Designing a minibinder for a NarL/FixJ family response regulator

How can a small protein cover a patch of hydrocarbon side chains while satisfying the polar groups around it? That is the problem posed by this site on the target, a DNA-binding response regulator of the NarL/FixJ family. Valine, leucine, isoleucine, proline and methionine lie beside hydroxyls, charged side chains and loop backbone, polar groups that give up contact with water when buried.

Target sequence: MTKVLIVDDDAYVRNSLRTILGSQGIDVVGEADDGDQVPEKIARHRPDVVLIDLQMARVGGEEAIRRNADRPEAPRFVALTNFGSEDAVMRVLRAGAAGFLSKDDDPMTLAAHLNAVAEGGAALSSGAASAVIRRSAPTRHTKVTTARTQLAQLTDREREVAALVAGHTNDQIGRRLNMSPNTVKAHVKNATTKLDLVSRAELAVVVALASIDA

Starting binder, 70 residues: SEPEKVLDDLFEKVPIKDLRKVYLKEIGESADKLTRKEIKENLIKYGKEKYGDNWAIYLIAKIIFHPKSQ

The two are predicted to dock like this:
């Protein structure tokens, strides 16, 4: 059962998320109303995943992730927001987020994304991917060309795995591609290393950009 | 049920101007002349038709994640 800490400055949002996630078998173990509370809440509740809004009064979500994600035994961080320009998504993932979800997403998919992240996967929801696509329009041709050039550096097997990293665990990818989970993990590592990426969530963004019909 | 209780609380406590924006986005018609009660009844009927058994969860999400009035 995935243990989740909710971080959002709106009490109605926190209560609603507790209800939405609880109905889908998530164990909401704690809440915080600002990013400066995150270290104490992590220590107290020992969550698997921190679901965090980006805009808060004292410490925003990007900065809270940056401060806490690269610590021993840190939980996995997933951003949830209304905003998702390609640049914002990449900054949050570079800060250490394992996933990025849009508040416009289907609420019945939230638990699956959080479970995948808790199991070592990445989360980039279809709404977040769509937001990246829509907000890339001024530079879209260059970004699509760059992403396709990046994917061309991968082996066929690495590309097959990369196409599935969003929303799937290594076990799920392995079942689809007839590979062991350890082989999937190795392909993800090789792909991220080749592309100078820090996470499988960034790889998911590269795949999403490359998939745009330019 | 727990989702329905949370939804009822949201319908009571969320500012009516924000509920009207959710109504317009979901139903596609202005709610400017509707009471809070009428907005609630119409959104629930709409939600049951559109989202089926998970209607309360979907309506909670639509209300709480809608951009707030400035």
């Amino acid at each position: 059962m995935t243990k989740v800490l909710i971080v959002d400055d709106d009490a109605y949002v926190r209560n609603s998320l507790r209800t939405i996630l609880g109905s889908q078998g998530i164990d909401v173990v704690g809440e915080a109303d600002d990013g400066d509370q995150v270290p104490e809440k992590i220590a107290r509740h020992r969550p698997d995943v921190v679901l965090i809004d980006l805009q808060m009064a004292r410490v925003g979500g990007e900065e809270a992730i940056r401060r806490n994600a690269d610590r021993p035994e840190a939980p996995r961080f997933v951003a949830l927001t209304n905003f998702g320009s390609e640049d914002a998504v990449m900054r949050v993932l570079r800060a250490g987020a394992a996933g990025f979800l849009s508040k416009d997403d289907d609420p019945m998919t939230l638990a699956a994304h959080l479970n995948a992240v808790a199991e070592g996967g990445a989360a980039l929801s279809s709404g977040a991917a769509s937001a990246v696509i829509r907000r890339s329009a001024p530079t879209r041709h260059t970004k699509v060309t760059t992403a396709r050039t990046q994917l061309a550096q991968l082996t066929d097997r690495e590309r097959e795995v990369a196409a599935l990293v969003a929303g799937h665990t290594n076990d799920q990818i392995g079942r689809r591609l007839n590979m062991s989970p350890n082989t999937v993990k190795a392909h993800v590592k090789n792909a991220t290393t080749k592309l100078d990426l820090v996470s499988r969530a960034e790889l998911a963004v590269v795949v999403a950009l490359a998939s745009i019909d330019a | 049920s727990e989702p329905e209780k949370v939804l009822d609380d949201l319908f009571e406590k969320v500012p009516i101007k924000d509920l009207r924006k959710v109504y317009l986005k979901e139903i596609g018609e202005s709610a400017d002349k509707l009471t809070r009660k009428e907005i609630k009844e119409n959104l629930i009927k709409y939600g049951k038709e559109k989202y089926g058994d998970n209607w309360a969860i979907y309506l909670i999400a639509k209300i709480i994640f809608h951009p707030k009035s400035q």

All structures here, and all verdicts on whether an edit helps or harms binding, come from computation rather than measurement.

The binder meets the target with its first and fourth helices and the loops flanking the fourth. Each candidate is made from the running best, initially the starting design, and compared with it. Edits carry forward only when a candidate becomes the running best.

The first candidate is Lys13Met + Lys68Tyr. Binder Lys13, in the first helix, lies against target Tyr12, while loop residue Lys68 forms a salt bridge with target Asp10. The pair ranks far worse, and the model cannot place the binder reliably. Losing the salt bridge is a plausible cause, although the two edits cannot be separated.

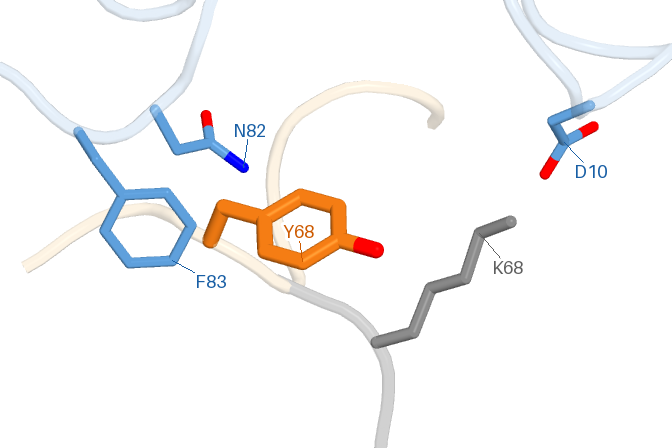
Lys68Tyr is laid onto the earlier design's pose near target Asp10, Asn82 and Phe83, with the old side chain gray, the new one orange and target residues blue. Only one of the repeated predictions is pictured each time, with dashes for its possible hydrogen bonds; the discussion ignores those that don't recur across predictions.

Ile64Gln + Phe65Ile alters the fourth helix, where Ile64 touches target Tyr12, Val13 and Ser16, and Phe65 touches target Leu17 and Lys103. Computed binding goes down sharply. No dependable binding arrangement emerges, perhaps because adding a polar amide and removing a ring together spoil a largely nonpolar face.

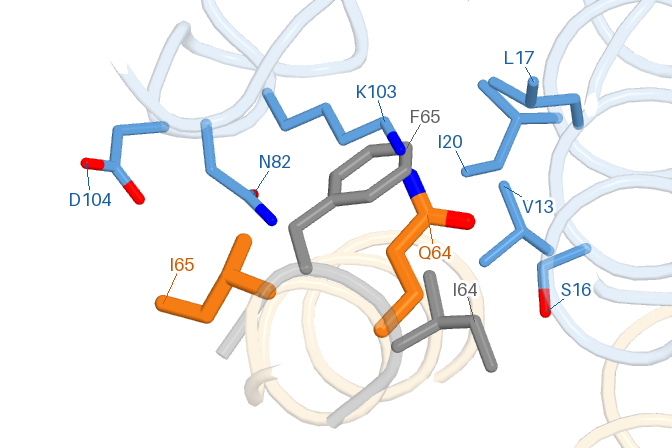
Ile64Gln and Phe65Ile are shown with target Val13, Ser16, Leu17 and Lys103.

Tyr58Lys replaces a fourth-helix residue that hydrogen bonds to target Asp106 and lies across it, Pro107 and Met108. This candidate is much less likely to bind, by the model, and its placement is uncertain. Lysine could in principle pair with the aspartate, but its flexible chain is probably a poor substitute for a broad ring.

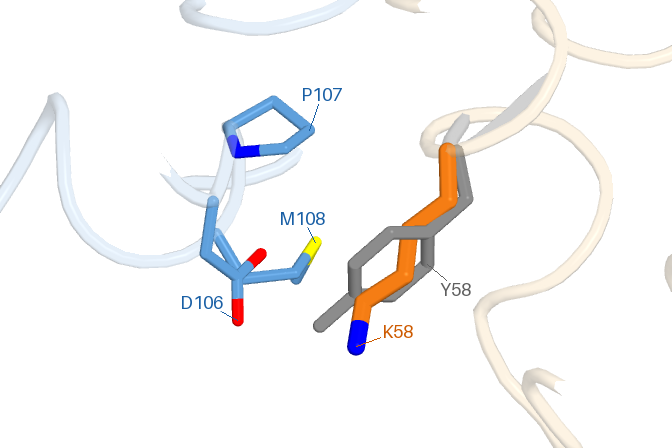
Tyr58Lys appears beside target Asp106, Pro107 and Met108.

Ala56Tyr enlarges a fourth-helix residue that has no consistent contact with the target. The edit is computed to be unfavorable. Tyrosine finds no lasting partner there either, so the contacts do not explain the result.

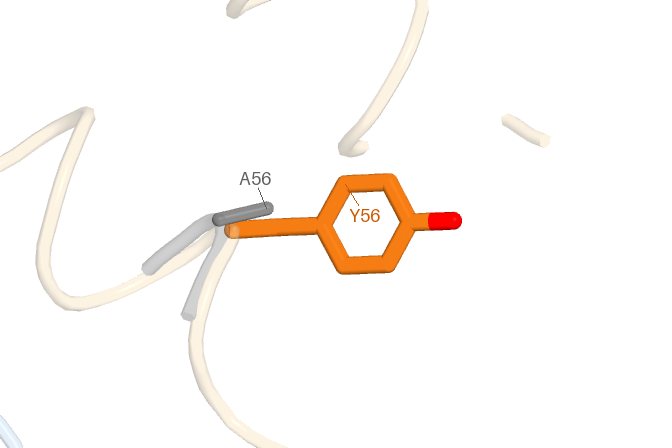
Ala56Tyr is shown with no target residue near enough to draw.

Phe65Leu changes only the binder ring that rests against target Leu17 and Lys103. The candidate is predicted to bind far worse, with no trustworthy pose. Since leucine is also hydrophobic, the position seems to need something more, probably the reach or flat shape of an aromatic ring.

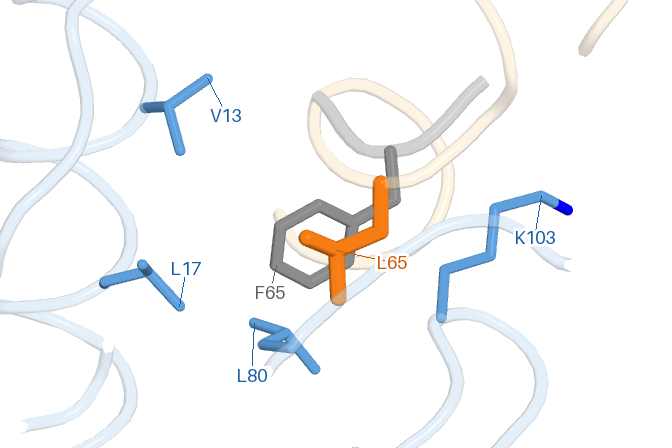
Phe65Leu is drawn with target Val13, Leu17, Leu80 and Lys103.

Ile60Gln puts an amide where the fourth helix touches target Ser16 and Ile20. It ranks worse. Gln60 hydrogen bonds to target Ser16 and Thr19 but leaves Ile20, and Thr19 exchanges its contacts with binder Pro3 and Ile57 for one with Glu2. The new hydrogen bonds apparently do not repay the lost nonpolar contact and the cost of taking an amide out of water.

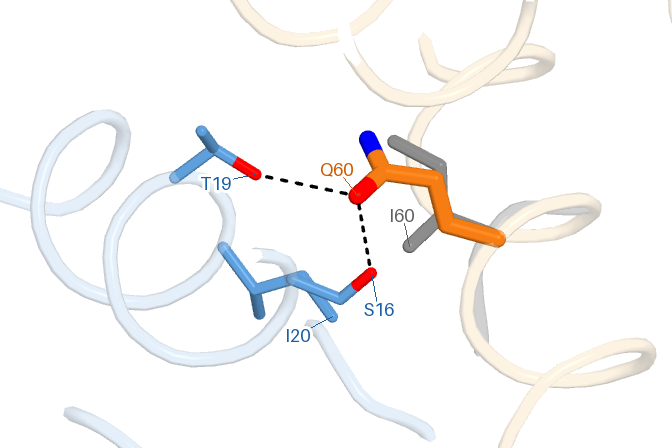
Ile60Gln is shown near target Ser16, Thr19 and Ile20.

Tyr58Phe + Phe65His removes the binder hydroxyl that bonds to target Asp106 and changes the ring beside target Leu17 and Lys103. Computed binding goes down. Phe58 keeps the tyrosine's neighbors without the hydrogen bond, while His65 bonds to the backbone of Lys103 but loses Leu17. Binder Ile57 also parts from target Thr19. Either edit could account for the decline.

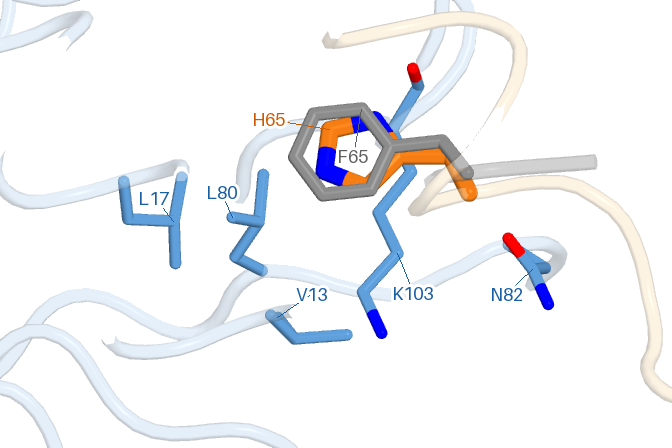
Phe65His appears with target Val13, Leu17, Leu80 and Lys103.

Val6Thr swaps a methyl for a hydroxyl on a first-helix residue that touches target Thr19. The candidate is predicted to bind better and becomes the running best. Thr6 retains the contact and adds a hydrogen bond to Thr19, although binder Ile57 no longer reaches that residue. Threonine has nearly the shape of valine, so it likely gains a polar partner at little cost in fit.

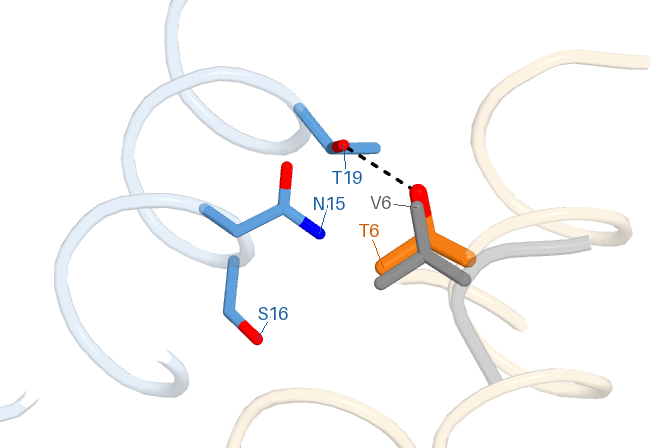
Val6Thr is drawn beside target Asn15, Ser16 and Thr19.

Tyr58Arg + Phe65Tyr changes the binder rings that cover target Asp106 through Met108 and target Leu17 and Lys103, respectively. The combination is computed to be unfavorable. Arg58 makes a salt bridge with Asp106 and touches Pro107 but loses Met108, while Tyr65 keeps only Lys103. Both give up a hydrophobic partner, which may outweigh the new charge pair.

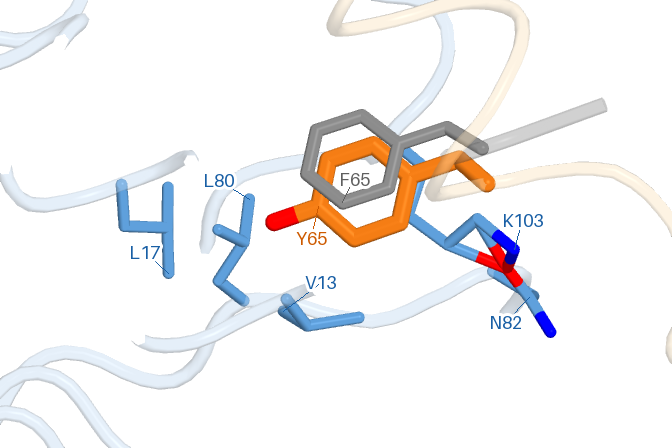
Phe65Tyr is shown with target Val13, Leu17, Leu80 and Lys103.

Asn54Tyr edits the loop before the fourth helix, where the asparagine touches target Met108. The candidate ranks far worse. Tyr54 still touches Met108 and gains nothing else, so the contacts leave the drop unexplained. One possibility is that the loop needs a backbone shape that asparagine adopts more readily.

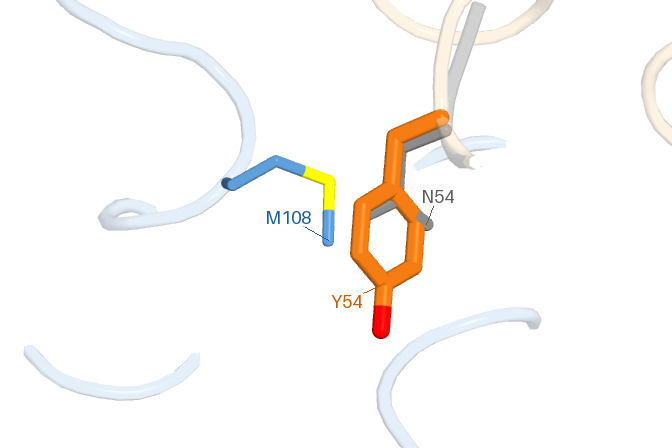
Asn54Tyr appears next to target Met108.

Ile64Tyr introduces a ring where the running best's isoleucine meets target Val13 and Ser16. By the model, this design is much less likely to bind. It has no well-defined position on the target, and the tyrosine may simply be too bulky for the space between the helices.

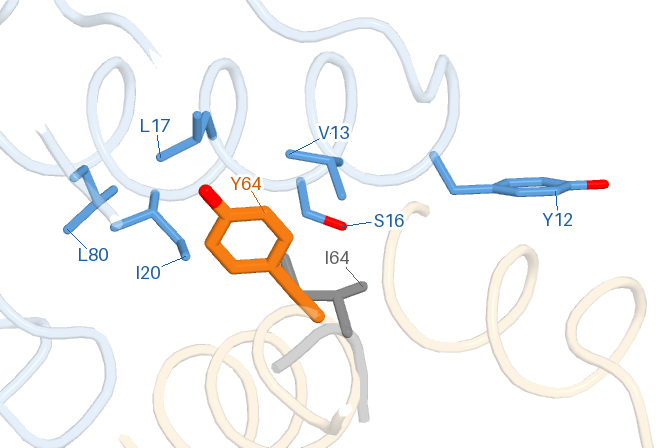
Ile64Tyr is drawn with target Tyr12, Val13, Ser16 and Leu17.

Ile57Glu + Phe65Asn makes two fourth-helix residues polar. Ile57 touches target Ile20, Pro107 and Met108, and Phe65 touches target Leu17 and Lys103. Computed binding falls steeply. Glu57 hydrogen bonds to target Ser23 but loses Pro107, and Asn65 bonds to the Lys103 backbone but loses Leu17. A charge among nonpolar neighbors and the missing ring may both contribute.

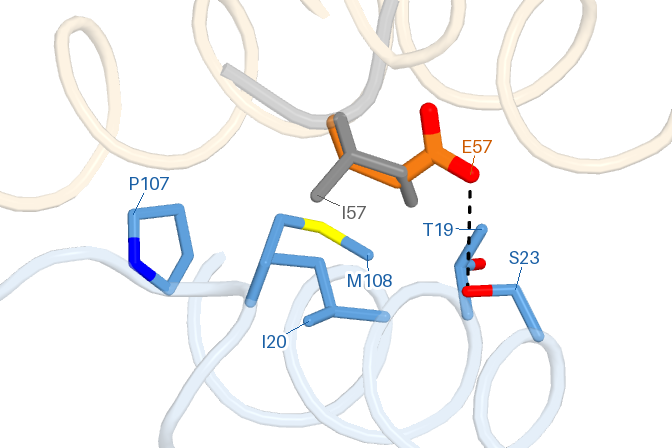
Ile57Glu is shown among target Ile20, Ser23, Pro107 and Met108.

Ile64Leu moves a branch within the binder side chain facing target Val13 and Ser16. The edit is computed to be strongly unfavorable, and the model finds no convincing complex. With size and hydrophobicity essentially unchanged, the likely issue is shape: isoleucine branches next to the backbone, leucine one carbon farther out.

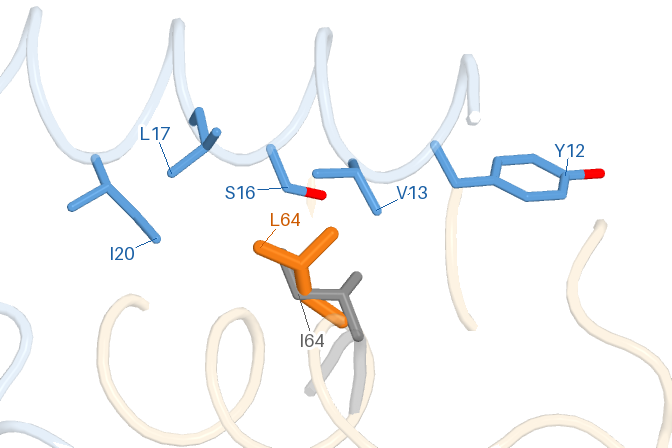
Ile64Leu appears with target Tyr12, Val13, Ser16 and Leu17.

Thr6Val + Tyr58Phe takes away the binder hydroxyls that bond to target Thr19 and Asp106. The candidate is predicted to bind far worse. Both residues keep their neighbors, but neither hydrogen bond survives. This agrees with the earlier preference for Thr6, though the share due to Tyr58Phe is not isolated.

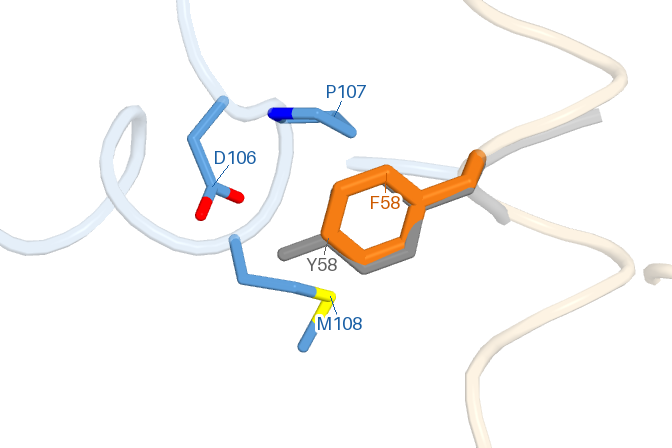
Tyr58Phe is drawn against target Asp106, Pro107 and Met108.

Pro3Leu + Ala61Phe enlarges a residue on each interface helix, where Pro3 touches target Thr19 and Ala61 touches target Pro107. The pair ranks better, and both edits join Thr6 in the running best. Each keeps its old contact, while Leu3 extends to target Ile20 and Ser23, and Phe61 to target Lys103 and Leu110. Binder Thr6 also reaches target Ser16. Filling vacant space probably helps, but neither edit can be credited alone.

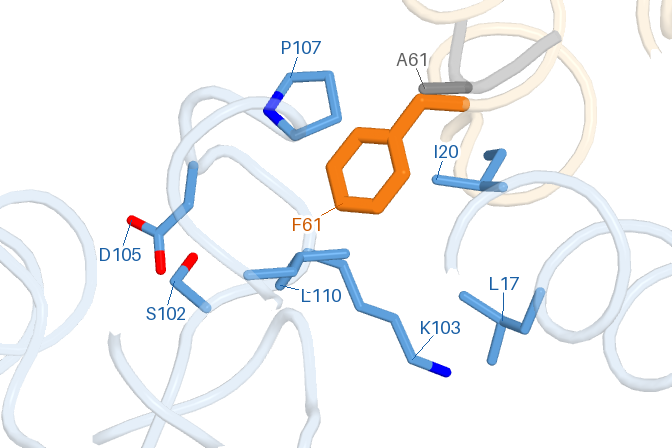
Ala61Phe is shown with target Lys103, Asp105, Pro107 and Leu110.

Tyr58Phe + Ile60Leu alters the binder's hydrogen-bond partner for target Asp106 and the side chain lying on target Ser16 and Ile20. The result is less likely to bind, by the model. Phe58 again keeps its packing without the bond, and Leu60 retains Ile20 but loses Ser16. Conservative as these edits look, each removes an interaction that may matter.

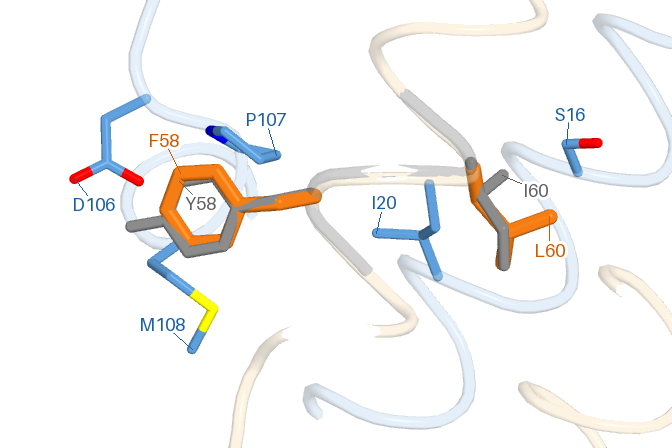
Tyr58Phe and Ile60Leu appear with target Ser16, Ile20, Asp106, Pro107 and Met108.

Phe61Trp enlarges the binder ring that sits among target Lys103, Pro107 and Leu110. Computed binding goes up, making this the running best. Trp61 keeps those contacts, reaches target Leu80 and hydrogen bonds to the backbone of target Lys103 and Asp105. Indole probably suits this spot because it offers both a wider nonpolar surface and an NH for the loop's carbonyl oxygens.

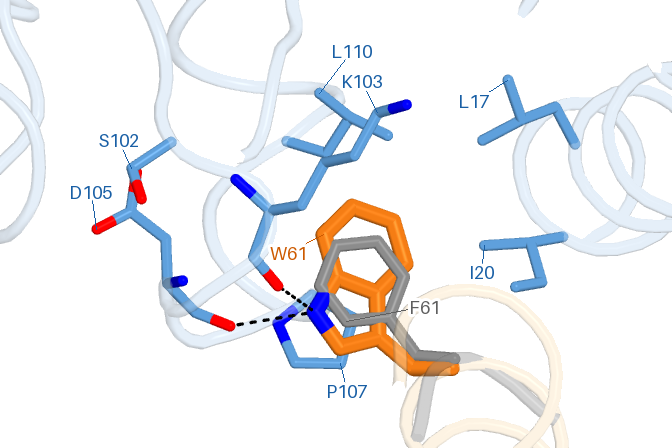
Phe61Trp is drawn among target Lys103, Asp105, Pro107 and Leu110.

Leu3Pro + Trp61Gly replaces the leucine lying along target Thr19, Ile20 and Ser23 and the indole held between target Leu80, Lys103, Pro107 and Leu110. The candidate ranks far worse. Pro3 keeps only Thr19, Gly61 merely grazes Ile20, and binder Phe65 loses contacts it had acquired with target Val13 and Leu80. The vacated space is a likely cause, and glycine may also destabilize the helix, but the edits' separate effects are unknown.

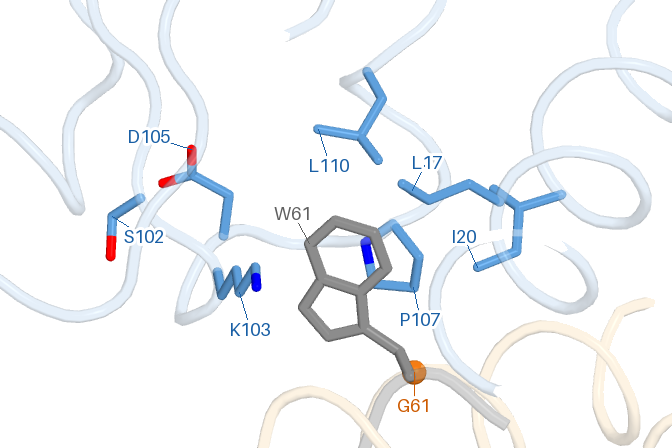
Trp61Gly is shown with target Ile20, Lys103, Pro107 and Leu110.

The best design overall carries Pro3Leu + Val6Thr + Ala61Trp. It is predicted to bind far better than the starting design, and its interface is modelled with confidence.

Final binder: SELEKTLDDLFEKVPIKDLRKVYLKEIGESADKLTRKEIKENLIKYGKEKYGDNWAIYLIWKIIFHPKSQ

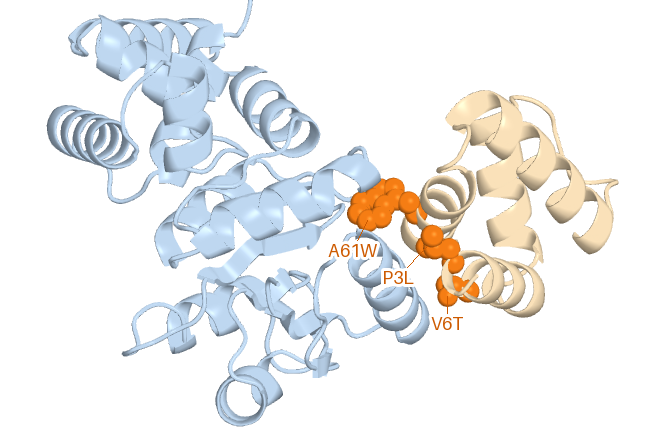
The whole final complex has the target in pale blue and the binder in pale orange, with side chains that differ from the start as orange spheres.

The predictions favor a binder whose fourth helix presents a closely fitted, mostly hydrophobic face. Position 61 does best with tryptophan, which reaches target Leu80 and Leu110 while bonding to loop backbone. Tyrosine at 58 covers target Pro107 and Met108 and bonds to Asp106, and phenylalanine at 65 meets target Val13, Leu17, Leu80 and Lys103. Isoleucines at 57, 60 and 64 complete the face, and position 64 does not tolerate even leucine.

Around this core, the favored design has leucine at 3 along the target's helix and threonine at 6 bonded to target Thr19. It keeps Asn54 beside target Met108, Leu10 and Lys13 against target Tyr12, and Lys68 paired with target Asp10, although the last three binder residues are not tested individually.

The predictions argue against removing the rings at 58 and 65, placing tyrosine at 54, 56 or 64, and trading a hydrophobic contact for a hydrogen bond or salt bridge. At this site, they favor a new polar group when the side chain carrying it also preserves the packing.